Designing a minibinder for phosphoribosylaminoimidazole carboxylase

Target, phosphoribosylaminoimidazole carboxylase: MNGKAIVLMGSERDLEFCREIAKCLKLLGVEYAFRVASAHKTPEQVLAILKEFEKDKIVYVTVAGRSNALSAFVDANTSKPVIACPPYSEKYGGADIYSSLRVPSGIGSTVTIEPEGAAIAAAKILALEDKALEKRVKDYQSAKKKELEKADGSVKKLK

Starting binder: SGEWRVLLEILEMELAQRIALREEAREQGDPEGEQLETADVEETLAGMVLARRLIPEAEAAEARS

Predicted complex (target, then binder):
């Protein structure tokens, strides 16, 4: 079974942010789907989505902004890995990130801030049982290193 | 009913954070921030009301099975 990332957003307003995550998932060759449900407003729908995928190889990428109960609720109700990727805000020094971090005991969701970070984290988990995906992750990392080497070569010529 | 009790616990922790951020916005003289946090507090409270309602409904259903 090929692994899949479910990008679960708390509101359709986060669709463009989710598309940034999906761009990197697509680059890595990770199958994905977008889903919408709110832990505040439609918690029964959240559980229905988890039930739908319970027999699949899944990593959940949860996207809920300022108030991110979604990641903890999803994590508490699935044995699948959960990666929170809340749209970041600089307000109060970024303190709203604590909504993703301050969770009840026994919840094991992880947090990434950058859309690419969420995609790579999901890919790395799925790659544990997928050698071809592992190679694509390594190729992605190699390309990033070469871009930095090229940038150094350019900048060191500046005055 | 366990899933709803966990949801309620999550929302209680979030409420405390939202109230603290609202107070900080008030102290900094940031009425736009205070309004945003007030809306977040209200959304969290509404979610807690829903979770509290779902608990006895789930327990009644479990008792019938």
């Amino acid at each position: 079974m090929n692994g899949k990332a479910i990008v679960l957003m708390g509101s359709e307003r986060d669709l463009e942010f989710c598309r940034e995550i999906a761009k990197c998932l697509k680059l890595l060759g990770v199958e994905y789907a977008f889903r919408v449900a709110s832990a505040h407003k439609t918690p029964e729908q959240v559980l229905a989505i988890l039930k739908e995928f319970e027999k699949d190889k899944i990593v959940y990428v949860t996207v809920a902004g300022r108030s991110n109960a979604l990641s903890a609720f999803v994590d508490a109700n699935t044995s699948k890995p959960v990666i929170a990727c809340p749209p970041y805000s600089e307000k109060y020094g970024g303190a709203d990130i604590y909504s993703s971090l301050r969770v009840p005991s026994g919840i094991g969701s992880t947090v990434t801030i950058e859309p690419e970070g969420a995609a790579i984290a999901a890919a790395k988990i799925l790659a544990l049982e997928d050698k071809a995906l592992e190679k694509r992750v390594k190729d992605y990392q190699s390309a990033k290193k070469k871009e930095l080497e090229k940038a150094d070569g350019s900048v060191k010529k500046l005055k | 009913s366990g899933e709803w009790r966990v949801l309620l616990e999550i929302l209680e922790m979030e409420l405390a954070q939202r109230i603290a951020l609202r107070e900080e916005a008030r102290e900094q003289g940031d009425p736009e921030g205070e309004q945003l946090e007030t809306a977040d507090v209200e959304e969290t409270l509404a979610g807690m009301v829903l979770a509290r309602r779902l608990i006895p409904e789930a327990e009644a259903a479990e008792a019938r099975s």

Every structure here is modelled, and every gain, loss or lack of change is a computed estimate rather than a measurement.

What happens when the starting binder receives Trp4Phe and Leu7Phe in its first helix, with Asp40Glu and Glu43Thr in its second? Predicted affinity falls, so the starting design remains the parent, the best design so far and the basis for the next trial. Trp4 lies against the target's Pro43, Glu44, Leu47 and Phe73, whereas the smaller Phe4 misses Pro43 and Phe73. Phe7 adds the target's Ala39, Glu40 keeps the salt bridge to its Arg66, and Thr43 gives up one to its Lys41. Thinner coverage of a hydrophobic patch is a plausible cause, but this trial cannot separate the mutations.

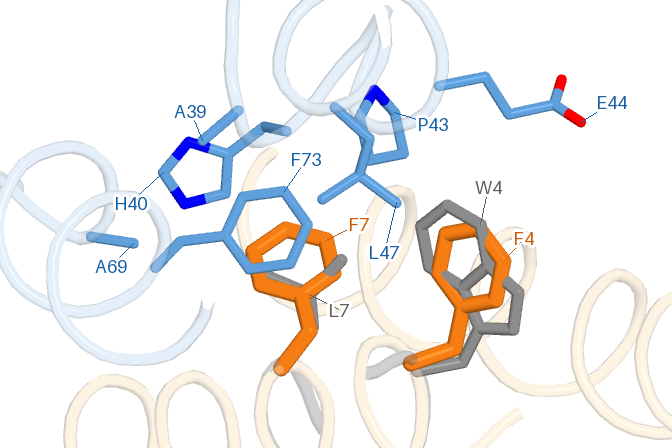
Trp4Phe and Leu7Phe near the target's Pro43, Leu47 and Phe73, with old side chains in gray, new ones in orange and target residues in blue. Only one of the repeated predictions is pictured each time, with dashes for its possible hydrogen bonds; only those that persist from model to model count as bonds in the text.

What does the charge reversal Glu43Lys do on its own? It is predicted to be tolerated, and the parent stays. Lys43 loses the salt bridge to the target's Lys41 but still rests against its His40. That bridge seems to be worth little, as is common for ion pairs exposed to water.

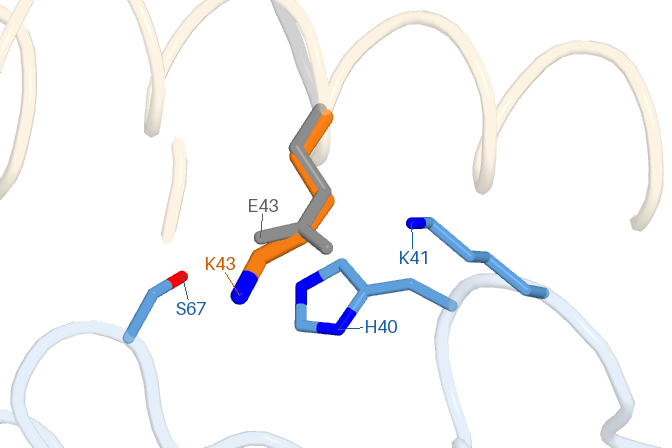
Glu43Lys beside the target's His40, Lys41 and Ser67.

How does Gln28Leu, late in the first helix, fare? Predicted affinity is about the same, and the mutation is not kept. Gln28 only grazes the target's Tyr92, and Leu28 finds no lasting partner. A hydrophobic side chain presumably offers little where there is no surface to bury it against.

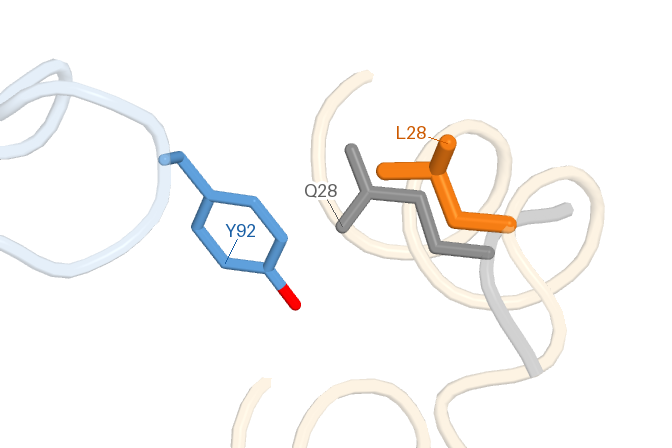
Gln28Leu and the target's Tyr92.

What comes of pairing Leu11Phe with Gln17Leu in the first helix? The pair is predicted to boost binding, and this design becomes the parent. Phe11 keeps leucine's contact with the target's His40 and also reaches Ala69. Leu17 gives up a hydrogen bond to the backbone of the target's Ser99 but stays against Tyr98 and Ser99. Nearby, binder Arg18 gains a salt bridge to the target's Asp96. Burying more nonpolar surface probably helps, though the share due to each mutation is unknown.

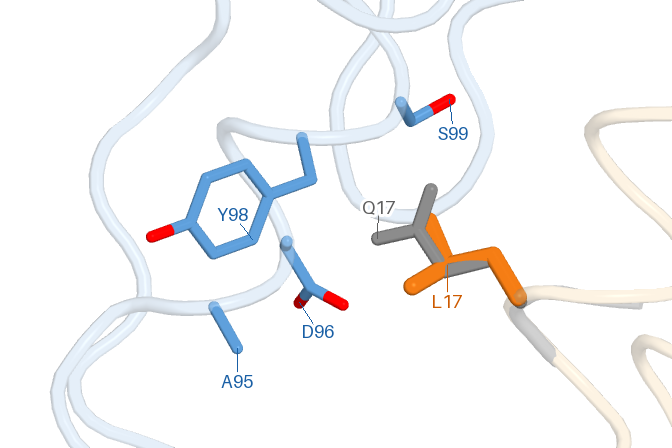
Gln17Leu beside the target's Ala95, Asp96, Tyr98 and Ser99.

What if the same position 11 is changed again, by Phe11Ile? This is predicted to diminish binding, so Phe11 stays. Isoleucine touches the target's His40 but no longer Ala69, and binder Glu37 loses its salt bridge to the target's Arg66. Hydrophobicity alone seems insufficient here, with the aromatic ring supplying a reach that the shorter, branched side chain lacks.

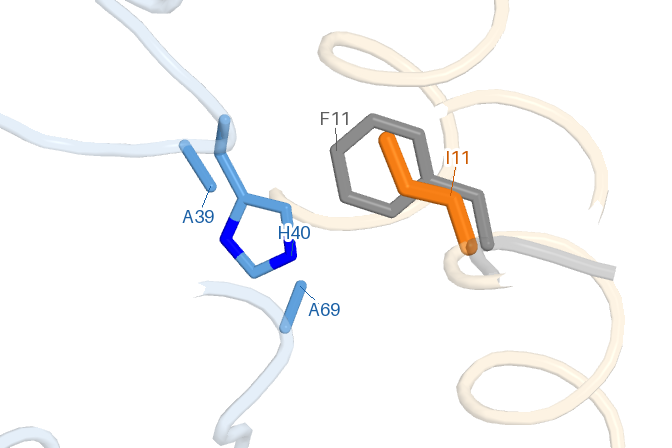
Phe11Ile beside the target's Ala39, His40 and Ala69.

How do Leu21Asn in the first helix and Gly47Asp in the second affect the design? The result is inferior by the score and is dropped. Leu21 leans on the target's Tyr92, while Asn21 has no stable contact. Asp47 forms a hydrogen bond to the target's His40, which glycine only brushed, but binder Arg18 loses its bridge to Asp96. The new polar contact may not repay these losses, although either mutation could be responsible.

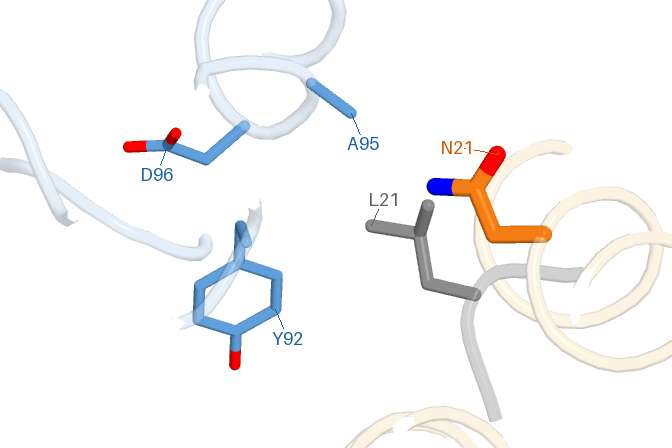
Leu21Asn near the target's Tyr92, Ala95 and Asp96.

What does Glu43Lys do now that the parent carries Phe11 and Leu17? Again predicted affinity hardly moves, and the parent is retained. In this background Glu43 already lacks the bridge to the target's Lys41, and either side chain simply lies along His40. The length of the side chain may matter more than the sign of its charge.

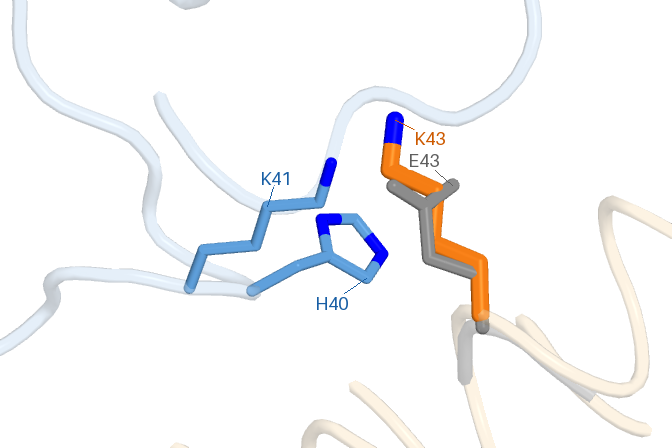
Glu43Lys with the target's His40 and Lys41.

What follows from Met13Gln and Ala25Ser, which both make the first helix more polar? The pair is predicted to be tolerated but is not adopted. Gln13 loses methionine's contact with the target's Arg102, keeps Val103 and Pro104, and adds a hydrogen bond to the Val103 backbone. Ser25 replaces a nonpolar contact with the target's Tyr92 by a hydrogen bond. The new bonds may roughly offset the packing surrendered.

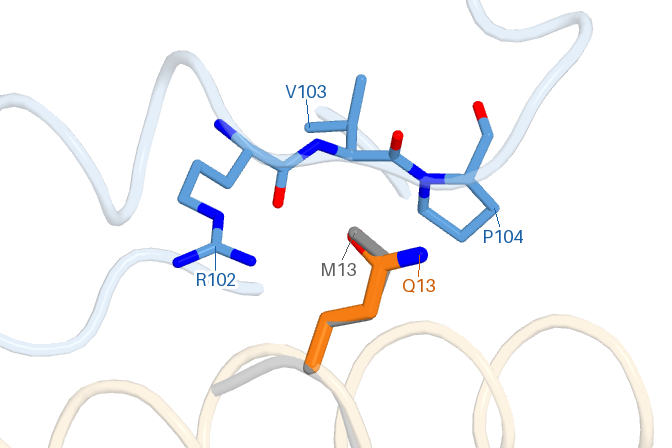
Met13Gln beside the target's Arg102, Val103 and Pro104.

What is the effect of Glu37Asp, which shortens an acid in the second helix? It is predicted to be damaging and is discarded. Glu37 forms a salt bridge with the target's Arg66, despite sitting near the like-charged Asp96. Asp37 turns instead to the target's Lys91 and Tyr92, while binder Asp30 loses Lys91 and binder Arg18 loses Asp96. The cost probably comes from this wider reshuffling of charge pairs, so keeping a charge need not preserve its role.

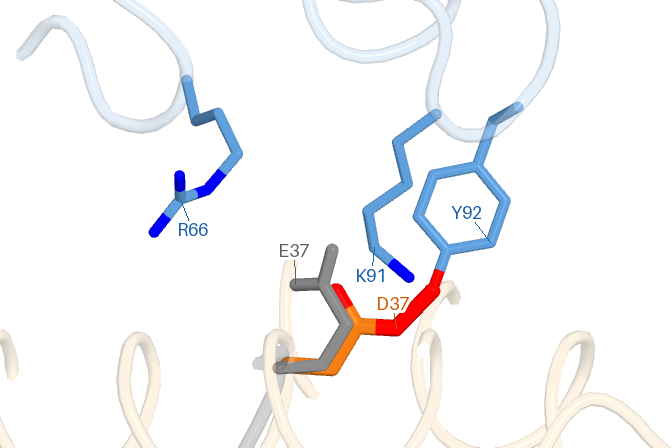
Glu37Asp among the target's Arg66, Lys91 and Tyr92.

How does the binder respond to Phe11Lys, Glu24Asp, Asp30Tyr and Asp40Glu together? Predicted affinity falls sharply, and none is carried forward. Lys11 makes a hydrogen bond to the target's His40 but forfeits the ring's packing against His40 and Ala69. Asp24 falls short of the target's Tyr92, and Tyr30, in the binder's loop, trades a salt bridge with Lys91 for a bond to its backbone. Glu40 keeps Arg66 and picks up Tyr92, which binder Leu21 loses. Given the isoleucine result, removing Phe11 is a likely contributor, though hardly the only candidate.

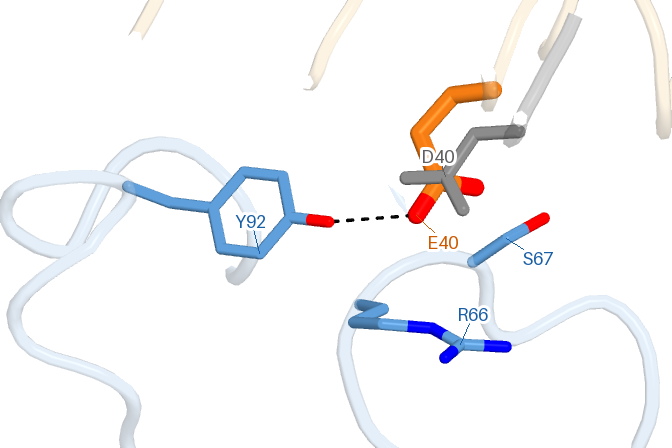
Asp40Glu beside the target's Arg66, Ser67 and Tyr92.

What about Glu14Ala in the first helix combined with Leu54Met in the second? The combination is predicted to diminish binding, so the parent stands. Glu14 makes hydrogen bonds to the target's Ser67 and Ser99, which alanine cannot do. Met54 meets the target's Glu44 just as leucine does, although binder Trp4 slips off Phe73. Leaving the polar site without a partner is a reasonable explanation, but Met54 cannot be ruled out.

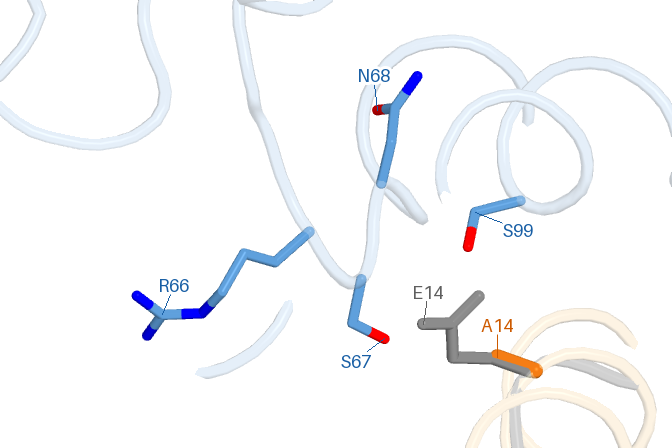
Glu14Ala near the target's Arg66, Ser67, Asn68 and Ser99.

Where does Trp4Lys leave the design? It comes out inferior by the score and is set aside. Lys4 forms a salt bridge with the target's Glu44 but abandons Pro43, Leu47 and Phe73. The ion pair apparently cannot replace a broad ring covering nonpolar surface, which agrees with the earlier trial containing Phe4.

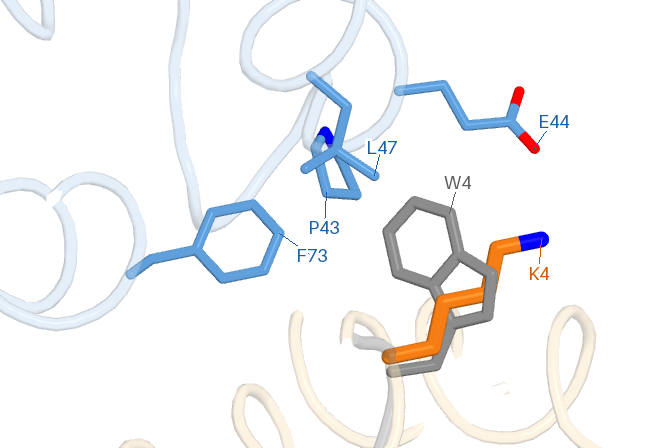
Trp4Lys beside the target's Pro43, Glu44, Leu47 and Phe73.

What happens with Glu14Asn alone? Predicted binding is essentially unchanged, and the parent keeps Glu14. Asparagine releases the target's Ser67 and Ser99 and instead makes a hydrogen bond to the backbone of Asn68. This suggests that position 14 needs no negative charge, provided a suitably placed polar group finds a partner.

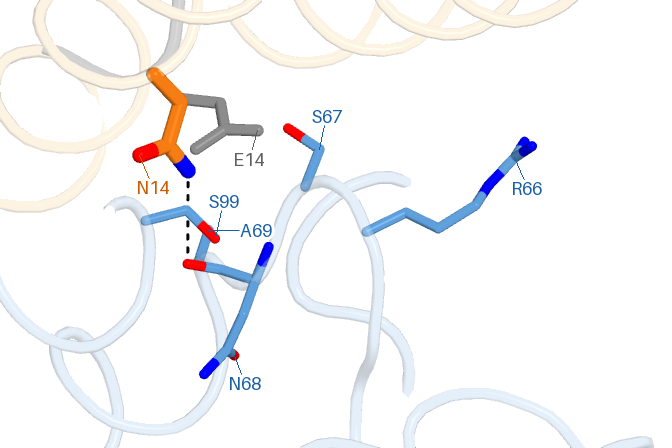
Glu14Asn near the target's Ser67, Asn68 and Ser99.

How does the isomer swap Leu17Ile turn out? It is predicted to be tolerated, with no gain to carry forward. Ile17 stays against the target's Tyr98 and exchanges Ser99 for Arg102. This site seems to accept either aliphatic shape as long as the tyrosine is covered.

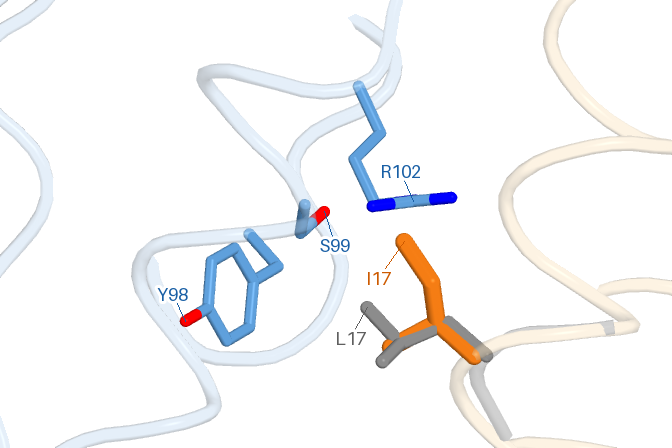
Leu17Ile beside the target's Tyr98, Ser99 and Arg102.

What does Ala25Val, a bulkier residue in the first helix, do? The design is level with the parent by the score and does not replace it. Valine touches the target's Tyr92 as alanine does, while binder Glu24 loses that tyrosine and binder Asp30 loses its bridge to Lys91. With alanine, serine and valine all accommodated, this edge of the interface looks permissive.

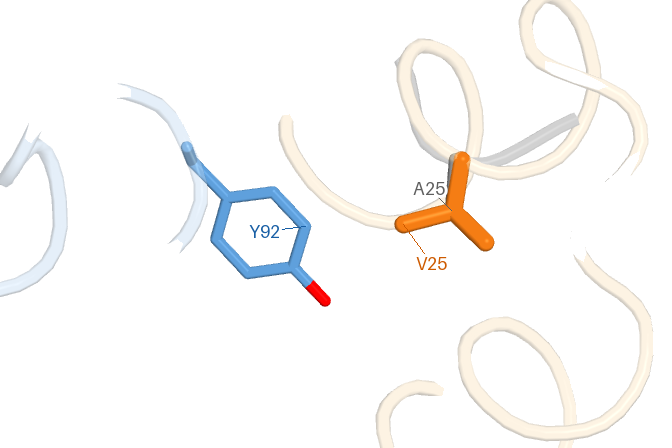
Ala25Val and the target's Tyr92.

What results from combining Leu7Val, Glu14Gln, Arg18Gln and Glu43Gly? The set is predicted to be severely damaging and is rejected. The model cannot place this binder reliably, so its new contacts are unknown. In the parent, Leu7 covers the target's Pro43 and Phe73, Glu14 bonds to Ser67 and Ser99, Arg18 holds Asp96 and the Arg66 backbone, and Glu43 meets His40. Disturbing these together may remove too much support, and glycine may also loosen the second helix, but no single cause can be assigned.

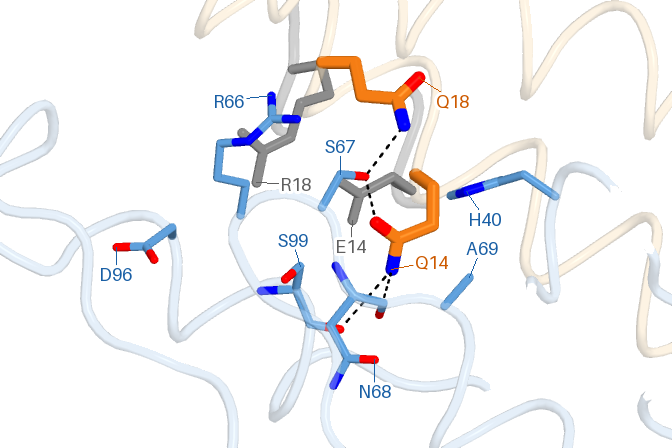
Glu14Gln and Arg18Gln with the target's Arg66, Ser67, Asp96 and Ser99.

How does Glu3Pro, at the start of the first helix, perform? It is predicted to be advantageous and gives a new parent. Both residues touch the target's Leu47, so the contacts do not explain the gain. Proline fits well in the first turn of a helix, and it may steady this end or make a better nonpolar neighbour for the leucine.

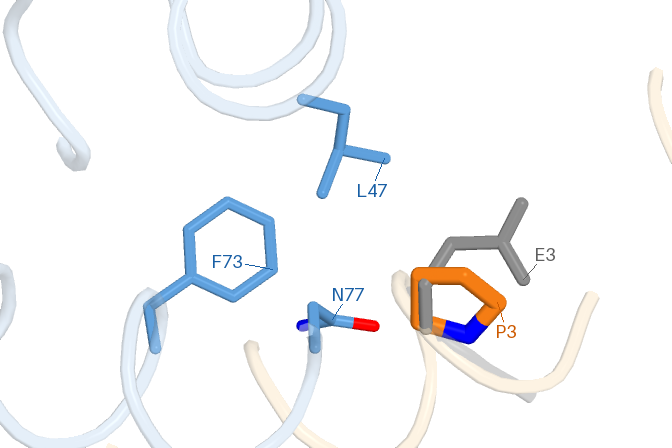
Glu3Pro near the target's Leu47, Phe73 and Asn77.

What do Glu14Asn, Glu37Asn, Glu43Lys and Pro56Val do together? Predicted affinity rises, and all four are kept. Asn14 again bonds to the backbone of the target's Asn68, and Lys43 stays against His40. Asn37 gives up the bridge to the target's Arg66 and settles on Tyr92, removing a negative charge from beside Asp96. Unlike in the Asp37 design, binder Arg18 keeps its bridge to Asp96, and it gains a hydrogen bond to Ser67. Neither Pro56 nor Val56 has a lasting target contact, though removing proline could regularize the second helix. Asn14 and Lys43 were each neutral in an earlier parent, so the gain may come from the other mutations or from the combination.

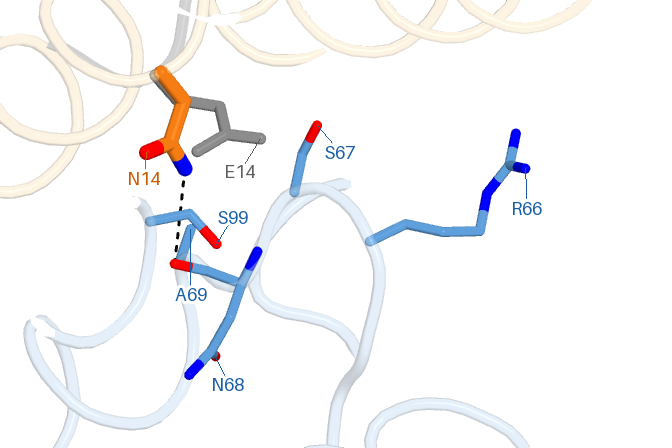
Glu14Asn with the target's Arg66, Ser67, Asn68, Ala69 and Ser99.

This last design is the best overall, far superior to the start by the score and with a confidently modelled interface. It carries Glu3Pro, Leu11Phe, Glu14Asn, Gln17Leu, Glu37Asn, Glu43Lys and Pro56Val.

Final binder: SGPWRVLLEIFEMNLALRIALREEAREQGDPEGEQLNTADVEKTLAGMVLARRLIVEAEAAEARS

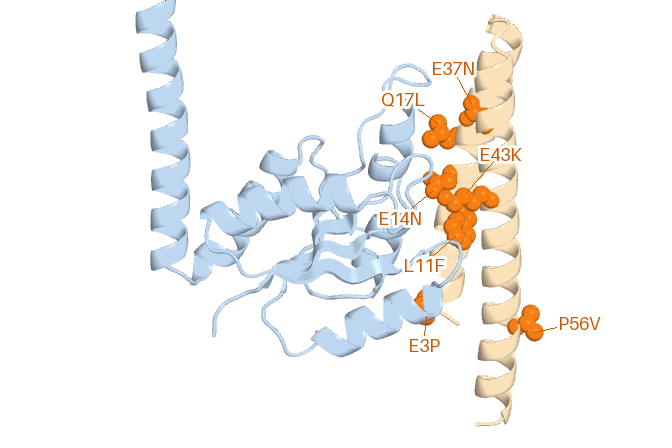
The final complex, with the target in pale blue, the binder in pale orange and side chains that differ from the start as orange spheres.

The predictions favor a binder whose first helix lays nonpolar side chains along the target. Tryptophan at binder position 4 covers the target's Pro43, Leu47 and Phe73, flanked by Pro3 and Leu7, and phenylalanine at 11 spans His40 and Ala69. Ile10, never varied here, lies between these patches. Leucine or isoleucine suits position 17 against the target's Tyr98, and Leu21 sits against Tyr92.

Around the target's Arg66, Ser67, Asn68 and Asp96, the predictions favor well-placed polar groups: glutamate or asparagine at binder position 14, with Arg18 and Asp40 supplying salt bridges. Position 37 carries a neutral asparagine in the best design, while position 43 accepts a long side chain of either charge and positions 13, 25 and 28 allow some variety.

The changes to avoid, on these estimates, are lysine at 4, isoleucine at 11 and aspartate at 37. Phenylalanine at 4, lysine at 11, alanine at 14, asparagine at 21 and glutamate at 40 are also suspect, though each was tried only alongside other mutations. In these models, an added salt bridge or hydrogen bond is a poor exchange for an aromatic ring that already covers the target well.